# A minibinder for an archaeal YbaK-domain protein

A loop glutamate, set just ahead of a proline and an arginine, marks the binding site on this archaeal YbaK/aminoacyl-tRNA synthetase-associated domain-containing protein. Every structure here is computed, and every outcome comes from rating a predicted interface, with nothing measured.

Target sequence: MLEDFIGVNGLKAKLFEVSSRVVSVKDVGEKVGIPSEDNAKSLLFITPENTPVLAVVLGHTRVDTKKLKSVLGVKDVRLAEPREVLEITGYEVGGVPPVSVYGVKTLLDKQVTKKDLVVCGGGDTMHLLKISPKEIIEHNEEISVEDIAKE

Starting binder, 69 residues: QNLPEIEDFSEDDANRVREVFKEAYKKNPYLSDFKPELIQAISEILGVTDEKQVISLYNAFYLDHMQSN

Modelled complex:
Amino acid sequence: MLEDFIGVNGLKAKLFEVSSRVVSVKDVGEKVGIPSEDNAKSLLFITPENTPVLAVVLGHTRVDTKKLKSVLGVKDVRLAEPREVLEITGYEVGGVPPVSVYGVKTLLDKQVTKKDLVVCGGGDTMHLLKISPKEIIEHNEEISVEDIAKE
Amino acid sequence: QNLPEIEDFSEDDANRVREVFKEAYKKNPYLSDFKPELIQAISEILGVTDEKQVISLYNAFYLDHMQSN
């Protein structure tokens, strides 16, 4: 999935293996030494119409659900349950990358676009992806840059 | 509307619920396997019995937990 996506699309992004399981921004900071402001996290939300939406924000920030609902024009959102994440994205929670997620609208927070490179989920708990926001934008079928985070 | 937010409750009570979520997550990151128990804990700790309100709080606490990692 992700490795093939990188190869087929000729991405400069780098997939790398870690020496122990990483499932959270905290794990990446403690186990790999990458600070939360250089980490991007992907969070899958579900609308009342059962439409999945992938929110990508910096690791030290939070998705602001009020902003998210406003951007989407919906009355509510909820974070997808772990089994829903796997079924919808093909990746387990903690490993969801900001590319190679088919059929899901992606909202990239504007703070992410100000980074040269970010580290994010690499498809499973033993891999991370180093990627530019430019490549995230260029290699997603349905993506927009929005203001969706809060400190 | 009548849907509660985490901020409507005391910090102590909200933190008690957060600890229940943290303990469940340690056992299994698939928190949905513990959803009935988590809902019961929310209801007991926060004194909320309305099904719609408790489910809304479950979703709020789940998001809060997942964003803290």

That glutamate is the target's Glu81. The binder's second helix and the loop before it cover the region from Glu81 to Arg83, while its third helix crosses Leu79, Phe45 and Leu43 to reach Arg62. All substitutions are in the binder, and each design is built on and compared with the current lead.

## The third helix over Leu79

The first design changes tyrosine 62 to histidine and leucine 63 to tyrosine. Tyr62 rests against the target's Leu79 and Glu81 and hydrogen-bonds to its Ala80 backbone, while Leu63 meets Phe45 and Leu79. The pair ranks far lower, with no reliable placement on the target. Histidine may be too short or tyrosine too bulky, but their effects cannot be separated.

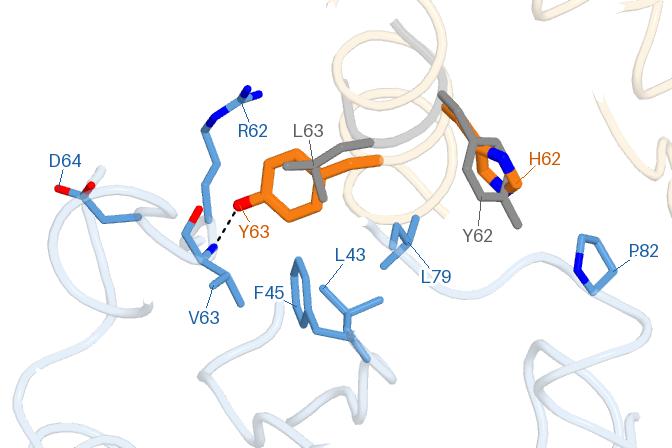
Tyrosine 62 to histidine and leucine 63 to tyrosine near the target's Phe45 and Leu79, with old side chains gray, new ones orange and target residues blue. Throughout, dashed lines are the polar contacts of just the one model drawn; some don't hold up in repeat predictions, and the text doesn't count them.

## The loop and second helix near Pro82

Next comes proline 29 to tyrosine, where the loop proline only grazes the target's Pro82. This design scores above the starting binder and becomes the current lead. Tyr29 lies against the target's Val93, so the longer aromatic side chain probably helps by reaching more nonpolar surface.

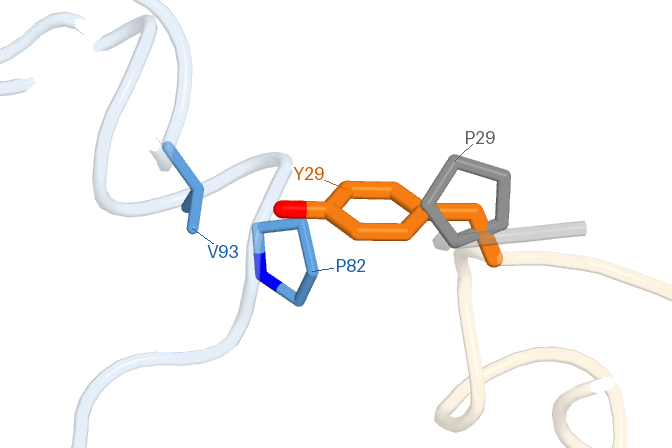
Proline 29 to tyrosine beside the target's Pro82 and Val93.

Serine 32 to aspartate alters a second-helix residue that sits against the target's Glu81. The design ranks far lower, and its docking is uncertain. Repulsion between neighboring carboxylates is possible, though no dependable structure supports that reading.

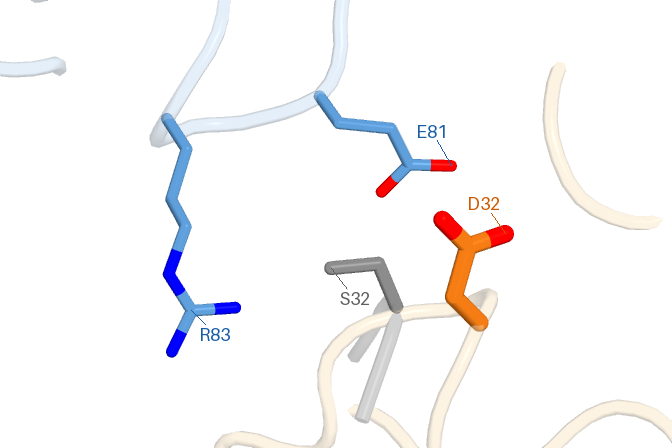
Serine 32 to aspartate, overlaid on the earlier pose, with the target's Glu81 and Arg83.

The following design combines serine 32 to aspartate with asparagine 69 to glutamine. Ser32 contacts the target's Glu81, and the terminal Asn69 contacts its Ser24. Together they rank higher, and both are carried forward. Asp32 nestles against Glu81, Pro82 and Arg83, forming a salt bridge to Arg83 and a hydrogen bond to its backbone. The binder's Tyr58 also settles against Glu81, while Gln69 has no lasting contact.

An aspartate suits the positive arginine and the exposed backbone NH groups typical of a helix start, so repulsion from Glu81 cannot be the whole story. It fares badly without Gln69, however, and the contacts do not explain that dependence. The gain belongs to the pair.

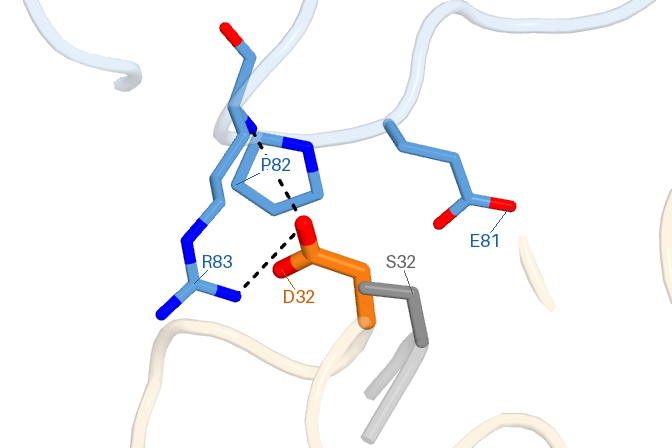
Serine 32 to aspartate with the target's Glu81, Pro82 and Arg83.

## The binder's tail

Serine 68 to aspartate replaces a third-helix residue that now just brushes the target's Arg62. The result scores far below the current lead. Asp68 forms a salt bridge with Arg62, but Asp32 loses its contact with Glu81 and its bridge to Arg83, and Tyr58 loses its hydrogen bond to Glu81. The new charge pair may pull the binder out of register.

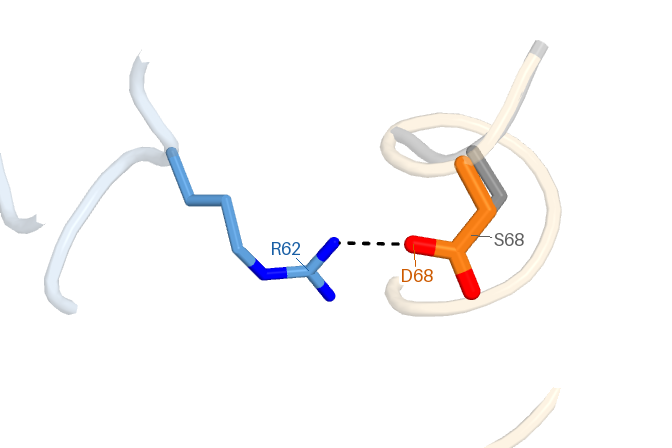
Serine 68 to aspartate beside the target's Arg62.

Glutamine 69 to arginine adds positive charge at a position with no consistent target contact. This design also ranks far lower, and the prediction finds no convincing pose. No lost side-chain contact accounts for it.

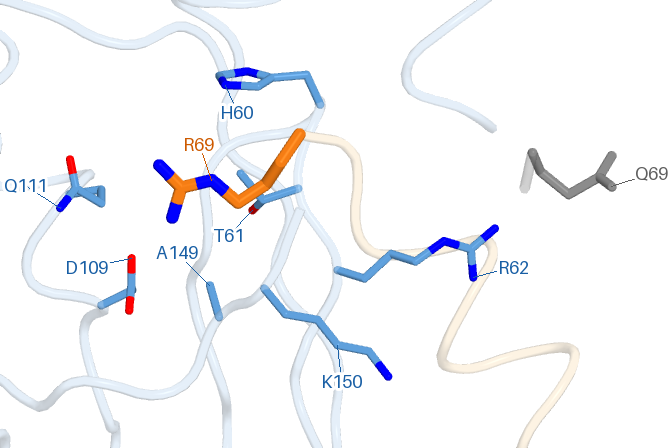
Glutamine 69 to arginine, overlaid on the earlier pose, with target residues including His60, Thr61 and Arg62.

## The loop's edge and the Arg62 region

Asparagine 28 to serine changes a loop residue that stays clear of the target. It scores above the current lead and is kept. Ser28 makes no steady contact either, but the backbone of Gln69 now hydrogen-bonds to the backbone of the target's Lys26. The benefit is presumably indirect, perhaps through the shape of the loop.

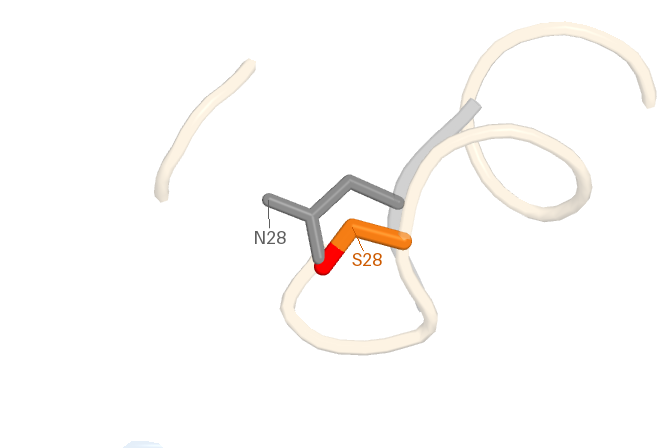
Asparagine 28 to serine, with no target residue close enough to draw.

Serine 68 to aspartate returns on this new background, where Ser68 still only skims the target's Arg62. Again the design ranks far lower. The salt bridge to Arg62 reappears, while Tyr30 slips off the target's Pro82 and Asp32 leaves Glu81 and Pro82. On both backgrounds, the bridge seems to come at the expense of the other end of the interface.

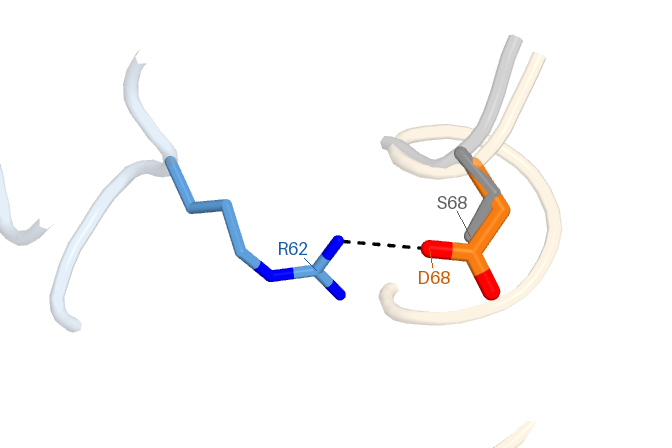
Serine 68 to aspartate in the Ser28 binder, with the target's Arg62.

Glutamine 67 to alanine shortens a side chain that lies along the target's Leu43 and Arg62 and hydrogen-bonds to its Val63 backbone. The design falls far below the current lead and has no well-defined pose. A methyl group offers neither the reach nor the amide that probably anchors this end of the helix.

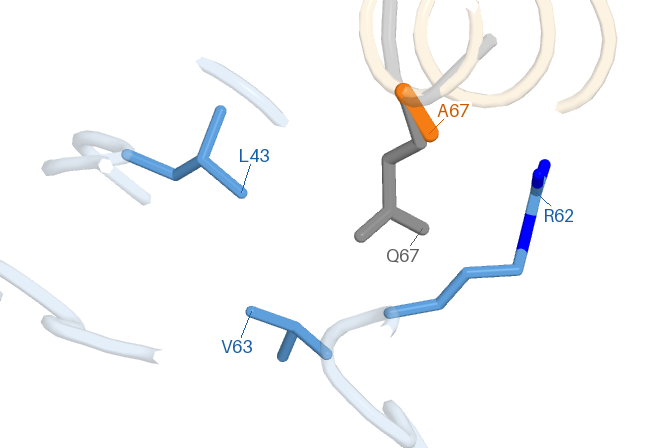
Glutamine 67 to alanine, overlaid on the earlier pose, with the target's Leu43, Arg62 and Val63.

## The surface around Glu81 and Pro82

Tyrosine 62 to phenylalanine removes only a hydroxyl. In the current lead, Tyr62 spans the target from Leu79 to Pro82 and hydrogen-bonds to the Ala80 backbone. The design ranks far lower. Phe62 still meets Leu79 and Glu81, but the hydrogen bond and the contacts with Ala80 and Pro82 are gone. The hydroxyl likely fixes the ring in place.

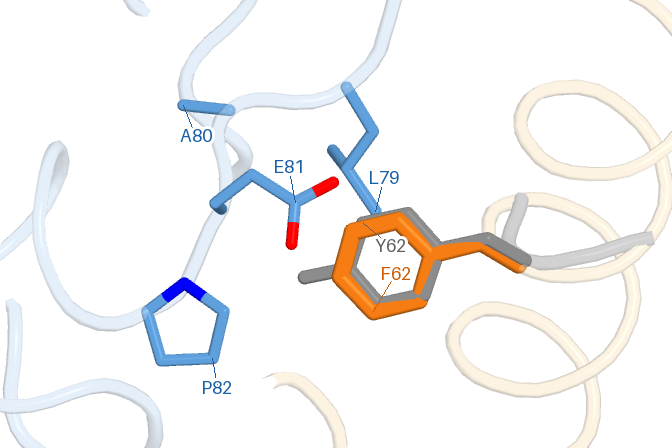
Tyrosine 62 to phenylalanine against the target's Leu79, Ala80, Glu81 and Pro82.

With tyrosine 29 to methionine, a flexible chain replaces a ring that now lightly touches the target's Arg21, Pro82 and Val93. It scores far below the current lead. Met29 leans on Pro82 alone. Ser68 gains a hydrogen bond to the target's Arg62, but Asp32 loses its hold on Glu81, Pro82 and the Arg83 backbone. Despite its light contacts, the ring may help position the neighboring helix.

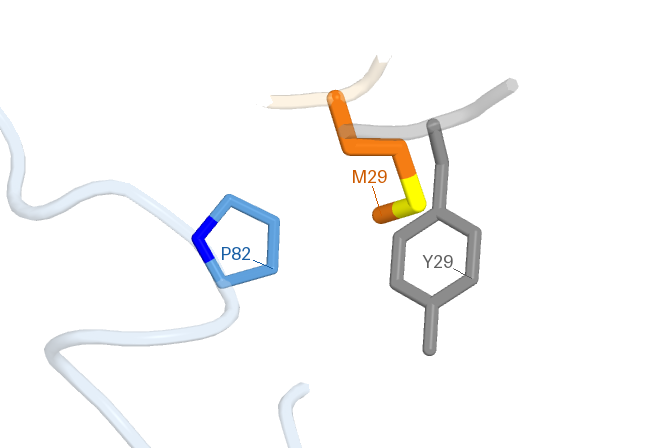
Tyrosine 29 to methionine beside the target's Pro82, with the old binder overlaid on the new pose.

Another design pairs tyrosine 30 to glutamate with tyrosine 62 to asparagine. Tyr30 covers the target's Pro82 and Arg83 and hydrogen-bonds to its Glu92, while Tyr62 holds the stretch from Leu79 to Pro82. Its rank is far lower. Glu30 finds no stable partner, and Asn62 only grazes Leu79 and Glu81. The binder's Leu31 moves onto Pro82 as Asp32 loses contacts there. Both substitutions strip away aromatic surface, and either could be responsible.

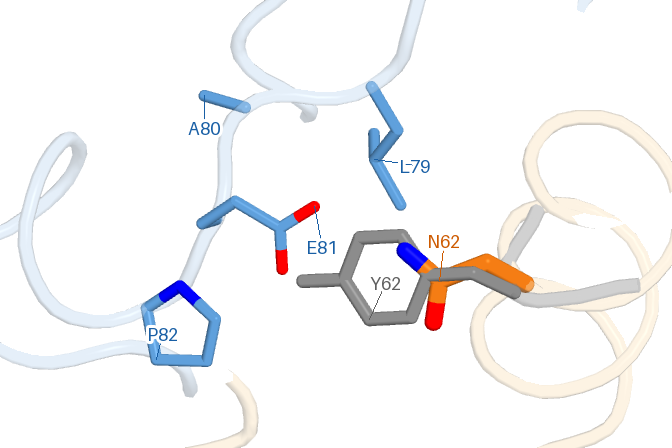
Tyrosine 62 to asparagine with the target's Leu79, Ala80, Glu81 and Pro82.

Tyrosine 25 to leucine affects a first-helix residue in glancing contact with the target's Val23. This design ranks lower. Leu25 makes no sustained contact, probably because it is too short. The milder penalty fits a position at the rim of the interface.

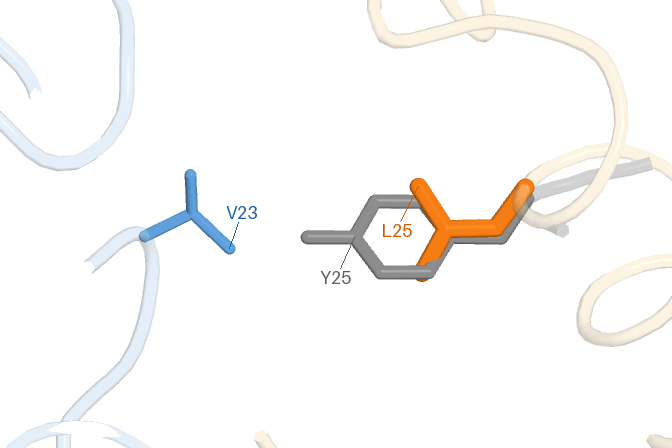
Tyrosine 25 to leucine near the target's Val23.

Leucine 31 to tyrosine and aspartate 33 to tyrosine come together in the second helix. Leu31 brushes the target's Pro82, and Asp33 forms a salt bridge with its Arg83. The combination scores far below the current lead. Tyr31 makes no closer contact, Tyr33 has no regular partner, and Tyr30 and Asp32 both loosen their grip. The lost charge pair and the added bulk are each plausible causes.

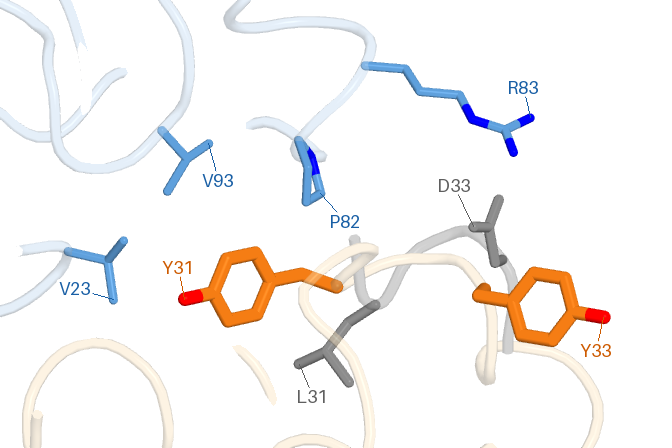
Leucine 31 to tyrosine and aspartate 33 to tyrosine, with the target's Val23, Pro82, Arg83 and Val93.

Tyrosine 29 to proline restores the starting residue, removing the ring that skirts the target's Arg21, Pro82 and Val93. The reversion ranks far lower. Pro29 sits against Pro82 and the backbone of Leu31 hydrogen-bonds to Glu81, but Asp32 loses the same contacts as with methionine. Both replacements suggest that contact with Pro82 cannot make up for the tyrosine's reach toward Val93.

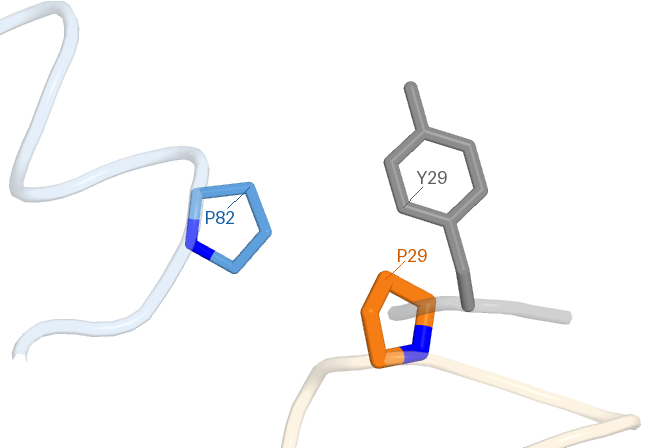
Tyrosine 29 to proline beside the target's Pro82, with the old binder overlaid on the new pose.

## The C terminus and Arg62

Glutamine 69 to glutamate puts a negative side chain on a residue whose backbone hydrogen-bonds to the backbone of the target's Val25 and Lys26. The design scores far below the current lead, with no trustworthy pose. Glutamate could make the same backbone bonds, so the contacts leave this unexplained. Since arginine also fares badly, the position may prefer a neutral side chain.

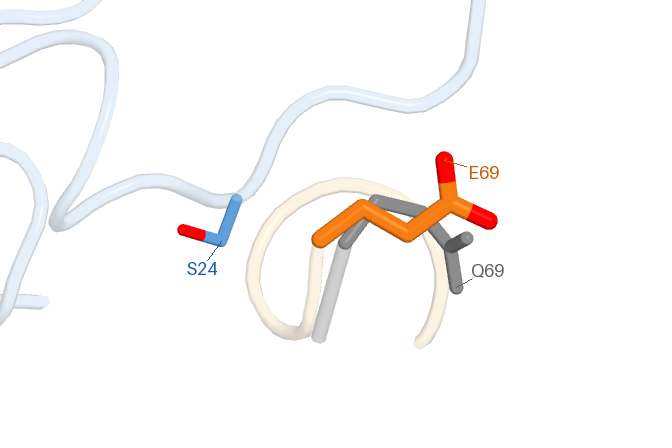
Glutamine 69 to glutamate near the target's Ser24.

Aspartate 64 to alanine removes the third helix's salt bridge to the target's Arg62. This design ranks far lower and cannot be placed with confidence. The charge pair likely steadies the helix. Compared with position 68, position 64 appears better placed to engage Arg62 without disturbing the rest of the site.

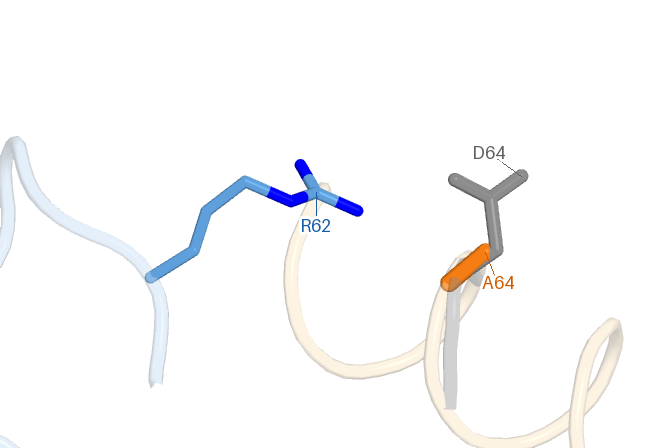
Aspartate 64 to alanine, overlaid on the earlier pose, with the target's Arg62.

## The complete interface

The best design carries asparagine 28 to serine, proline 29 to tyrosine, serine 32 to aspartate and asparagine 69 to glutamine. It ranks far higher than the starting binder, and its interface is predicted with confidence.

Final sequence: QNLPEIEDFSEDDANRVREVFKEAYKKSYYLDDFKPELIQAISEILGVTDEKQVISLYNAFYLDHMQSQ

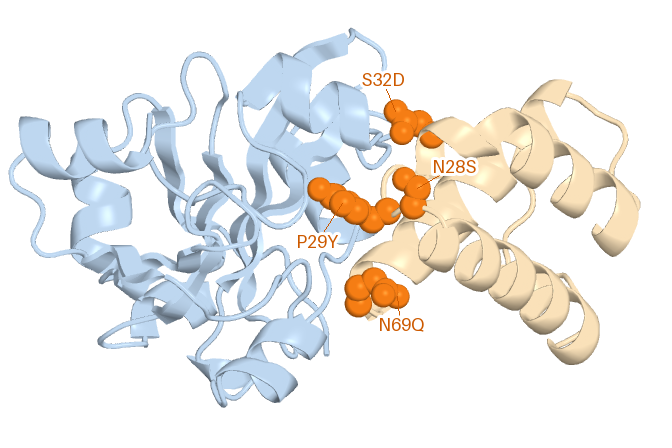
The final complex, with the target pale blue, the binder pale orange and the side chains that differ from the start as orange spheres.

The predictions favor a binder that holds both ends of the site at once. Along the third helix, that means a tyrosine at 62 whose hydroxyl can reach the target's Ala80 backbone, an acid at 64 for Arg62, and a glutamine at 67 for Leu43 and the Val63 backbone. Leu63 and Met66, neither tested alone, provide nonpolar cover for the target's Leu79.

At the other end, the models favor binder tyrosines at 29 and 30 around the target's Pro82 and aspartates at 32 and 33 facing Arg83, although Asp32 helps only alongside Gln69. The binder's Lys35 and Tyr58 supply a salt bridge and a hydrogen bond to Glu81, while serine at 28 and tyrosine at 25 are preferred at the rim. The substitutions to avoid, by these predictions, are an acid at 68, a charged side chain at 69, and any trimming of the side chains at 29, 62, 64 or 67.